Antibody Fv designs against a bacterial repeat domain

The starting design is a 241-residue antibody Fv modelled against a bacterial repeat domain-containing protein from a Deltaproteobacteria bacterium. Its heavy chain lies across several target strands and an adjoining loop, while its light chain meets mostly loops. All structures and binding changes here are computed, and none has been checked by measurement. Numbering is sequential along each chain.

Target: MVVSITVIGAGAVRVPALNSTCHGSCSFPVAPGSIIRLDVADDVPTSFAGWSGACAGTGVCDLVVRERVSVAATFAPSPNG

Starting design: VH: QVQLVQSGAEVKKPGSSVKVSCKASGGTFDNYLISWVRQAPGQGLEWMGWIVPIVGKPNYAQKFQGRVIITADESSNTAYMELNSLKSEDTAVYYCAKDLDNSNPDDPASSTNAFAIWGQGTMVTVSS VL: DIVLTQTPLSLPVSLGDQASISCRSSQSLFLKGWGNFLHWYLQKPGQSPKLLIYKASNRASGVPDRFSGSGSGTDFTLKISRVEAEDLGVYFCSQDYNVYSPTFGAGTKLELK

The predicted pose of the binder on its target:
């Protein structure tokens, strides 16, 4: 099964189980039923605006992958500058 | 190589709506971003909003919030932009554009949402 | 919104000339580690815009090496070392520093004297 991650703006998504970081859009195969955590990379210069697709909100994104999964992460400049 | 093919020109009356399609050809909508940008005759470019087709949730420019609906159908590789309550100042060429394909997870400097591939444009004329 | 100011608005040239177009941003477009979120497009008469330069200095695929971009922060320049007939049209800079509010410059028309 494929997990697709779209990164919008200047930021990055970490995939701890794979020891990988996506700075732009990326995808990777996982075994059906895999449990995958996505989180925001620590050292981005922008604010994390949130997840969309298979995750929502600004918290950690935890996925149980039974079919193809698509997630977007959006980063924008901090309102305070 | 992906190409974006848009629906044909339209002539509309004030107060009506228009829906422009943008079909990916020679490839599929992957995990990339489609923007809608318009250009009034003899004028510059104005961004309207974007969508990630495989995710389906759009974001709109503040100016168009409430009048524009951007959608995508992943199965047909087609994005749509609908603009409601048309006025004469909405007369423009409407473009869809896809961001740059070259994502390198190891190189943040190569990551951008620049408009790499543009559709041919759709002229929408609003006149009474 | 980030305002991009292009100069000149019209640039008459002869074929073979060097051309230089400026884009100035109302705020810095630089993010450490990501570079400058400033891009250049060419729109030939009757055509869609075409990406020339992304991230201030990177040529897009298929763009001849006579096109170069430079600058950082607020001041950016597009140069054409030897203008050819196919280079005529309107050049736009754009920014996507804020993905919720990308903007464009007003354009610079490169035209024959």
């Amino acid at each position: 099964m494929v997990v697709s991650i779209t990164v919008i703006g200047a930021g990055a998504v970490r995939v701890p189980a794979l020891n990988s970081t996506c700075h732009g859009s990326c995808s990777f195969p996982v075994a059906p039923g895999s449990i995958i955590r996505l989180d925001v990379a620590d050292d981005v210069p922008t604010s994390f605006a949130g997840w969309s697709g298979a995750c929502a909100g600004t918290g950690v994104c935890d996925l149980v992958v039974r079919e193809r999964v698509s997630v977007a992460a959006t980063f924008a400049p901090s309102p305070n500058g | 190589q992906v190409q974006l093919v848009q629906s044909g020109a339209e002539v509309k009356k004030p107060g009506s709506s228009v829906k422009v399609s943008c079909k990916a050809s020679g490839g599929t909508f992957d995990n990339y971003l489609i923007s809608w940008v318009r250009q009034a005759p003899g004028q510059g470019l104005e961004w309207m909003g974007w969508i990630v087709p495989i995710v389906g949730k759009p974001n709109y420019a503040q100016k168009f919030q409430g009048r524009v609906i951007i959608t995508a159908d992943e199965s047909s590789n087609t994005a749509y932009m609908e603009l409601n309550s048309l006025k004469s100042e909405d007369t423009a060429v409407y473009y869809c554009a896809k961001d740059l394909d070259n994502s390198n997870p190891d190189d943040p400097a190569s990551s951008t949402n620049a408009f790499a591939i543009w559709g041919q444009g759709t002229m929408v004329t609003v006149s009474s | 919104d980030i305002v991009l100011t292009q100069t000149p608005l019209s640039l008459p040239v002869s074929l073979g000339d060097q051309a230089s177009i400026s884009c100035r941003s109302s705020q810095s477009l630089f993010l450490k580690g990501w570079g400058n979120f400033l891009h250049w497009y060419l729109q030939k008469p009757g055509q869609s815009p075409k990406l020339l330069i992304y991230k201030a200095s990177n040529r897009a695929s298929g763009v001849p090496d006579r096109f170069s971009g430079s600058g950082s922060g607020t001041d950016f320049t597009l140069k054409i070392s030897r203008v050819e007939a196919e280079d005529l049209g309107v050049y736009f800079c754009s920014q996507d520093y804020n993905v919720y509010s990308p903007t464009f410059g007003a354009g610079t028309k490169l035209e024959l004297k």

In CDR-H1, heavy N31 hydrogen bonds to the target strands carrying I5, T6, S25 and C26. Heavy L33, W50 and V52 and light V99 surround target I8, and heavy E74 forms a salt bridge with target R68. CDR-H3 and light W34 both meet target H23, and CDR-L3 covers target T74, A76 and P77. Each design below is compared with the parent sequence, the best one up to that point.

In the heavy S111L/light N98I variant, the predicted interaction with the target is greatly weakened. In the parent, heavy S111 hydrogen bonds to the backbone of target H23, and light N98 rests against target P77. Leucine cannot make that side-chain bond, but the variant has no reliable placement, so its contacts cannot be read. The starting design remains the parent.

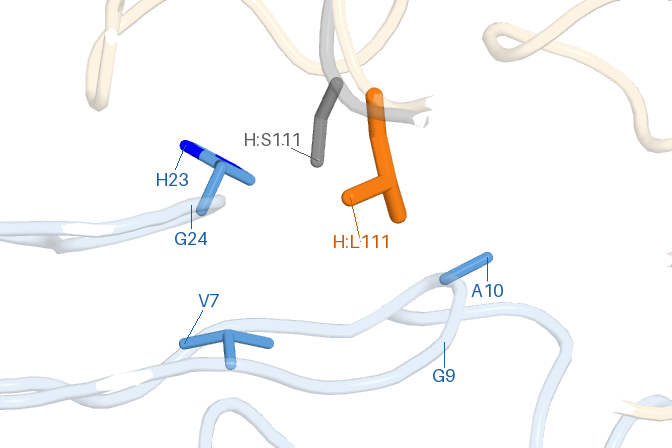
Heavy S111L near target G9, H23 and G24, with the old side chain gray, the new one orange and target residues blue. Only one of the repeated predictions is pictured each time, with dashes for its possible hydrogen bonds; the description keeps to bonds found in a majority of the models.

Variant heavy L33R/light W34Y gives a large predicted affinity gain. Heavy R33 lies against target I8 as leucine did. Light Y34 keeps tryptophan's contacts with target A10, G11, H23 and P45 and adds a hydrogen bond to H23, while heavy N102 gains one to the target S25 backbone. Tyrosine plausibly suits this site by pairing a flat ring with a hydroxyl, though its effect is not separated from arginine's. Both substitutions are carried forward.

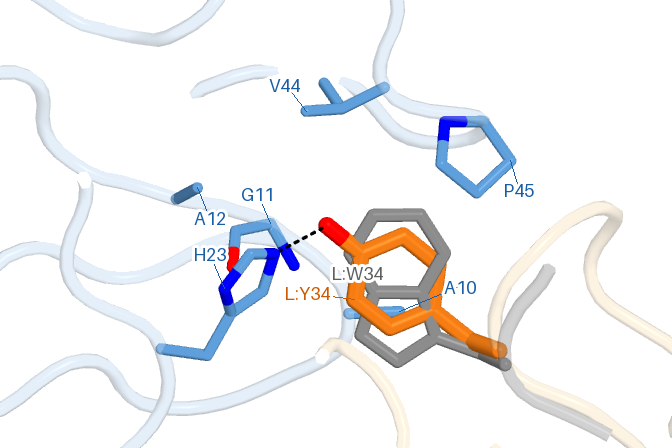
Light W34Y among target A10, G11, H23 and P45.

Heavy D106K/light Y100F is expected to leave the strength of the complex about the same. Heavy 106 only grazes target T21 and H23 with either charge. In CDR-L3, light F100 covers target A49, T74 and A76 as tyrosine does, which suggests that the ring matters more than the hydroxyl. Neither substitution is kept.

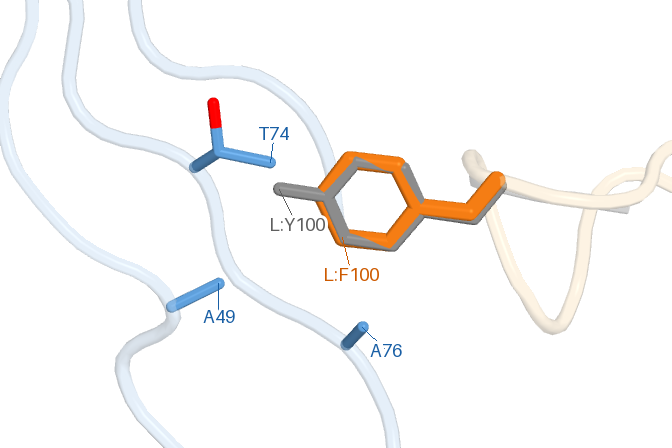
Light Y100F beside target A49, T74 and A76.

Against the parent sequence, heavy N31I/light Y97H ranks lower for predicted binding. Heavy I31 retains the bonds its backbone makes to target T6 and S25, and light H97 still meets target P77. However, heavy V55 loses target S70 and V71, and heavy N102 loses its bond to target S25. Isoleucine may suit this polar strand surface less well than asparagine, and the design is dropped.

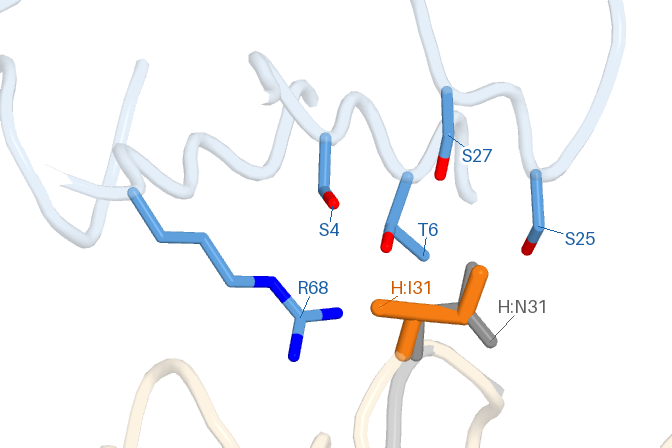
Heavy N31I near target S4, T6 and S25.

With heavy P105I/light Y100K, the binder is predicted to bind the target less readily. Heavy P105 hydrogen bonds through its backbone to target H23 and sits against C26, whereas isoleucine only brushes H23 and G24. Light K100 largely gives up the patch at target A49, T74 and A76. Losing proline's backbone restraint or the aromatic cover could each explain the result. The parent stands.

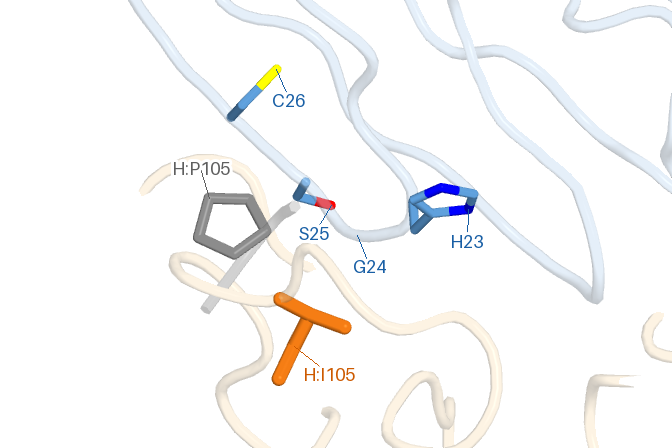
Heavy P105I beside target H23, G24 and C26.

In the heavy S111H/light V99Y variant, the modelled interaction is much weaker. Heavy S111 has little contact in this parent, and histidine adds hydrogen bonds to the backbone of target G9 and H23. Light Y99, however, loses valine's contact with target I8 and finds no stable replacement, and heavy V52 also leaves I8. The new bonds may not make up for disturbed packing around I8. Both substitutions are discarded.

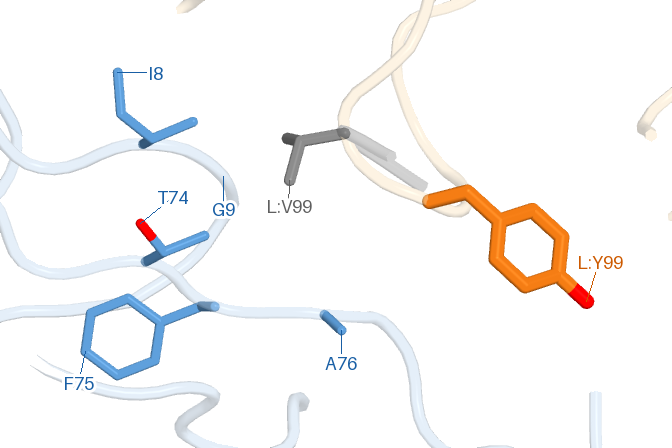
Light V99Y near target I8, G9 and T74.

Variant heavy V55L/light Y34F shows a large predicted affinity loss. Light F34 keeps the ring contacts and adds target V44, but has no hydroxyl to bond with target H23. In CDR-H2, heavy L55 holds target S70, V71 and A72 but loses S52, and heavy V52 comes away from target T6 and I8. The missing bond and the reshaped heavy-chain contact are both possible causes. The parent is unchanged.

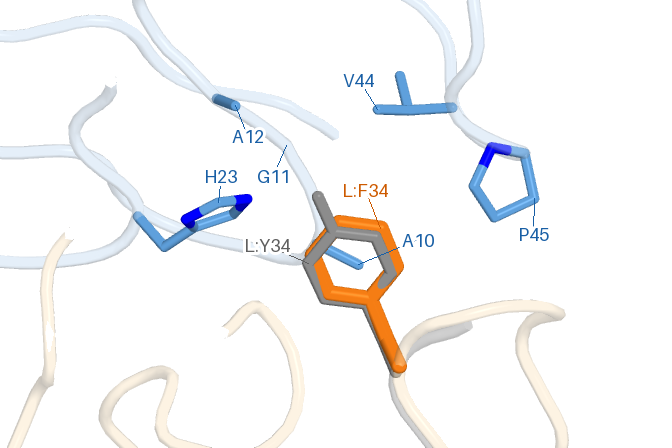
Light Y34F among target A10, G11, H23, V44 and P45.

Heavy R33W/light Y34L is expected to weaken the complex greatly. Heavy W33 still meets target I8, but light L34 reaches only target A10 and V44, giving up G11, H23 and P45. The binder shifts, and heavy N31 and Y32 lose their hold on target S25. Leucine probably cannot stand in for the tyrosine ring, and the bulkier heavy 33 may add to the displacement. Neither is retained.

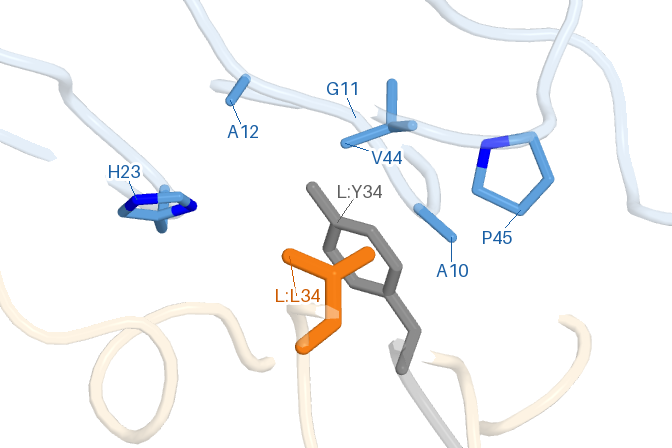
Light Y34L near target A10, H23, V44 and P45.

Compared with the parent sequence, heavy R33L/V55I ranks lower in predicted binding. Heavy L33 restores the starting residue and still touches target I8, while heavy I55 keeps valine's contacts and adds target G53. Heavy N102 loses its bond to target S25. The result hints that arginine contributes something, but the local contacts do not explain the decline and isoleucine could be responsible. The parent keeps heavy R33 and V55.

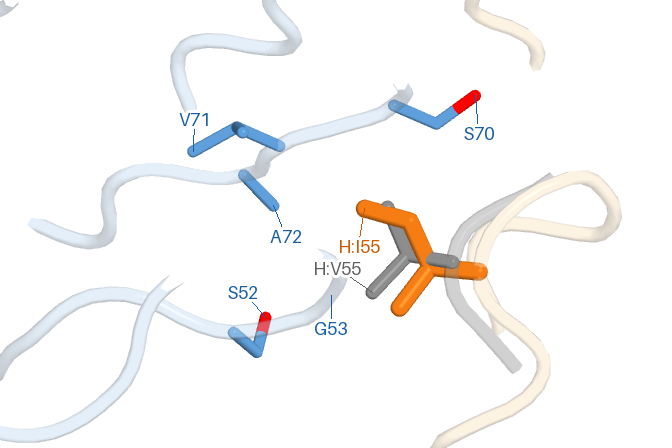
Heavy V55I against target S52, G53, S70, V71 and A72.

With heavy I54E/light Y34S, the binder is predicted to bind far less readily. It adopts a different pose: heavy 54 leaves target R68 and S70 for a salt bridge with target R66, and light S34 ends up at target V60. Serine has a hydroxyl but lacks tyrosine's reach and surface, so the original site may have lost an anchor. The design is set aside.

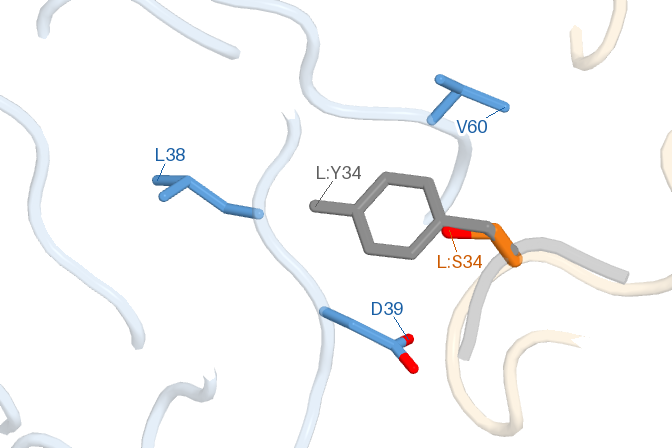
Light Y34S near target L38, D39 and V60, with the old binder laid onto the new pose.

In the light Y34Q/Y97F variant, the computed interaction is sharply weakened. Light F97 meets target P77 just as tyrosine does, but light Q34 keeps only target A10 and makes no bond to H23. The loss more likely comes from light 34, where a flexible amide appears to be a poor substitute for a ring. The parent is retained.

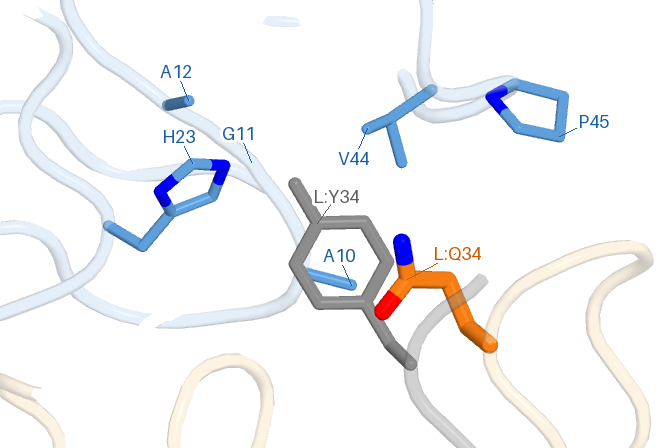
Light Y34Q near target A10, G11, H23 and P45.

Variant heavy S111T/light Y100V brings a large predicted affinity loss. Heavy T111 stays at the fringe of target G9 and H23, much like serine. Light V100 loses target A49 and A76 and scarcely reaches T74. This fits a need for an aromatic ring at light 100, although threonine's extra methyl could also crowd CDR-H3. Neither substitution goes forward.

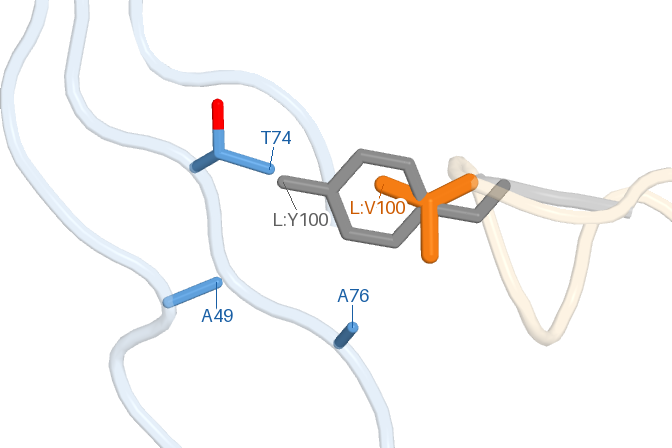
Light Y100V beside target A49, T74 and A76.

Light L31V/Y34N is expected to weaken the complex. Both CDR-L1 side chains become smaller: light V31 keeps target A10 and P45 but loses T46, and light N34 keeps only target A10. Reduced coverage of these target loops and the missing bond to H23 probably account for the decline. The parent stays in place.

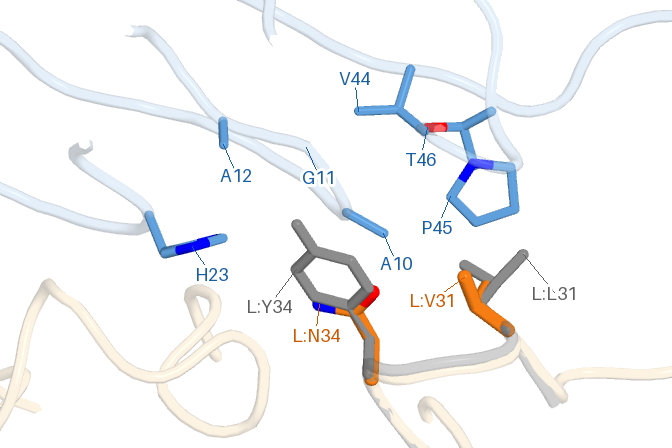
Light Y34N and L31V near target A10, H23, P45 and T46.

Against the parent sequence, heavy V52F/P105Y ranks far lower for predicted binding. Heavy V52 normally fits against target T6 and I8, and heavy P105 against target H23 and C26. The variant cannot be placed with confidence, so crowding by the two large rings is only a possible explanation. It is not pursued.

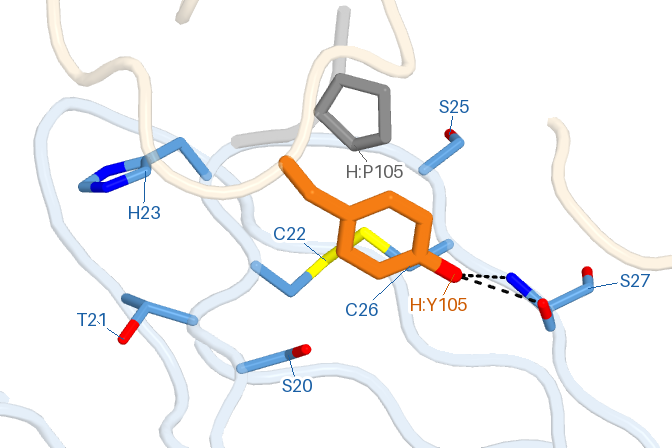
Heavy P105Y near target C22, H23, S25 and C26.

With heavy I54Q/light L31Y, the binder is predicted to bind more readily. Heavy 54 trades nonpolar contact with target R68 and S70 for a hydrogen bond to S70, and light Y31 covers target A10, P45 and T46 as leucine did. Heavy N31 also regains bonds to the backbone of target I5 and C26. An amide may suit the serine-bearing strand better, though the larger light-chain ring could contribute too. This design becomes the parent sequence.

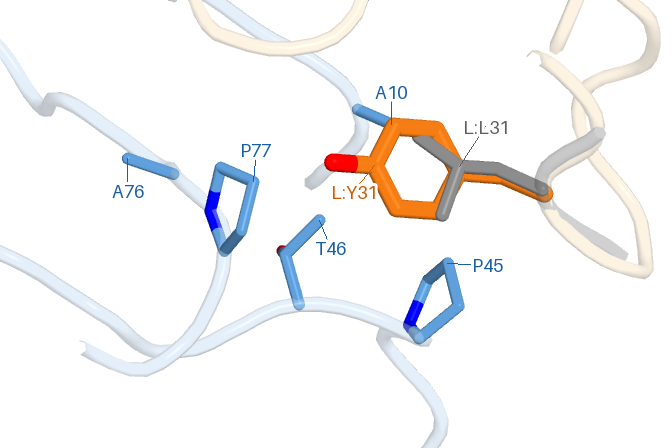
Light L31Y against target A10, P45 and T46.

In the light Y34L/N98H variant, the predicted interaction is much weaker. Light H98 preserves asparagine's contact with target P77, while light L34 keeps only target A10 and loses the bond to H23. Leucine has now accompanied a large loss with two different partner substitutions, which points to light 34 as the likely cause. Both changes are dropped.

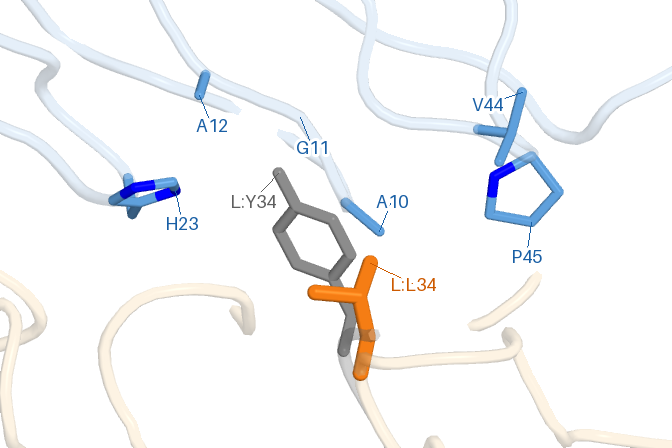
Light Y34L near target A10, G11, H23 and P45.

Variant heavy Y32L/light Y31I gives roughly the same predicted affinity as the parent. Heavy L32 gives up most of tyrosine's contact with target S25, and light I31 still spans target A10, P45 and T46. Light 31 therefore seems not to require a ring, provided the side chain covers that patch. The parent keeps both tyrosines.

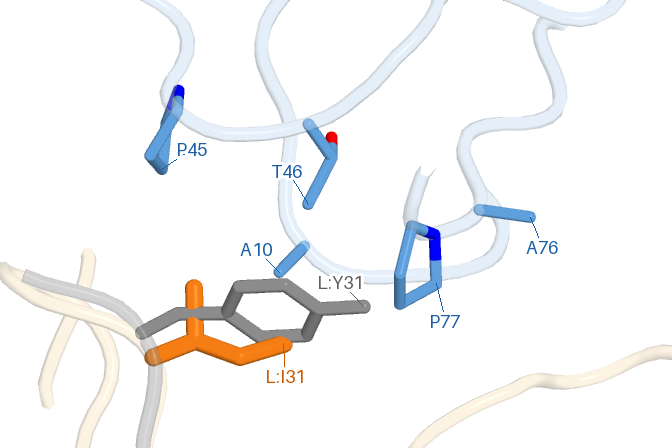
Light Y31I against target A10, P45 and T46.

Heavy P108S/light F37H is expected to strengthen the complex. Heavy S108 meets target H23 as proline did, light H37 has less contact with target A10 than phenylalanine had, and heavy N31 gains contact with target S25. These small changes do not clearly explain the gain, although serine may let CDR-H3 settle more easily. Both substitutions are carried forward.

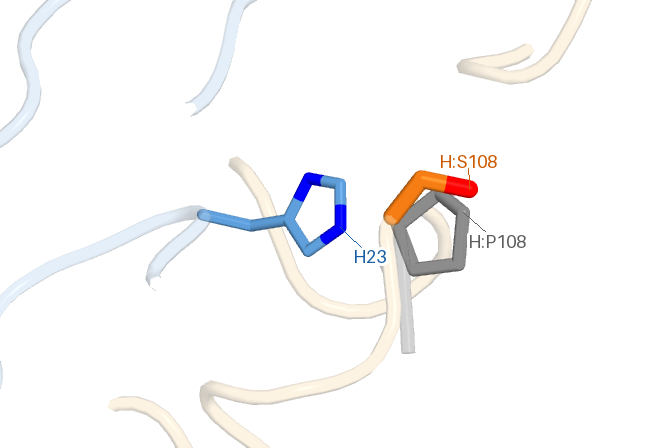
Heavy P108S beside target H23.

This design is the best overall, with a confidently modelled interface and much stronger predicted binding than the start. It carries heavy L33R/I54Q/P108S and light L31Y/W34Y/F37H.

Final design: VH: QVQLVQSGAEVKKPGSSVKVSCKASGGTFDNYRISWVRQAPGQGLEWMGWIVPQVGKPNYAQKFQGRVIITADESSNTAYMELNSLKSEDTAVYYCAKDLDNSNPDDSASSTNAFAIWGQGTMVTVSS VL: DIVLTQTPLSLPVSLGDQASISCRSSQSLFYKGYGNHLHWYLQKPGQSPKLLIYKASNRASGVPDRFSGSGSGTDFTLKISRVEAEDLGVYFCSQDYNVYSPTFGAGTKLELK

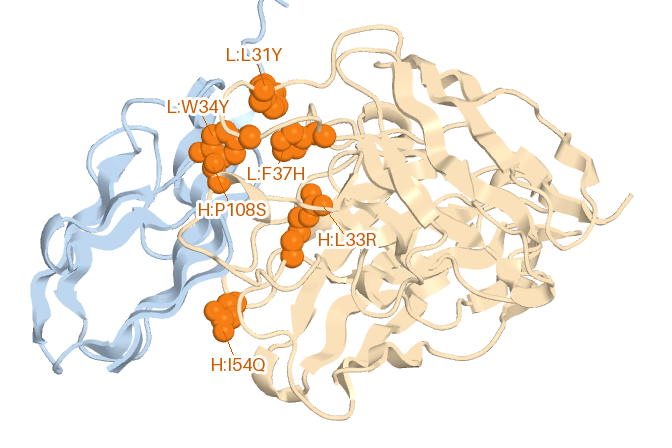
The final complex, with the target pale blue, the binder pale orange and side chains that differ from the start as orange spheres.

Substitutions were made in pairs, so the preferences at single positions are inferences. The predictions most consistently favor tyrosine at light 34, with its ring against target A10, G11, H23 and P45 and hydrogen bonds to H23 and the G11 backbone. Every design replacing it with phenylalanine, leucine, serine, glutamine or asparagine loses predicted affinity. They also favor an aromatic ring at light 100 over target A49, T74 and A76, and a leucine, isoleucine or tyrosine at light 31 that reaches target T46.

On the heavy chain, the predictions favor asparagine at 31 for bonding to the target strand backbones, glutamine at 54 for target S4 and S70, and compact valines at 52 and 55. Heavy R33, W50 and N113 join light V99 around target I8, and heavy E74 keeps its salt bridge to target R68. Near target H23, the favored CDR-H3 residues are proline at heavy 105 and serine at heavy 108 and 111. The changes to avoid, on these predictions, are added bulk at heavy 52, 105 and 111 or light 99, and loss of the ring at light 34 or 100.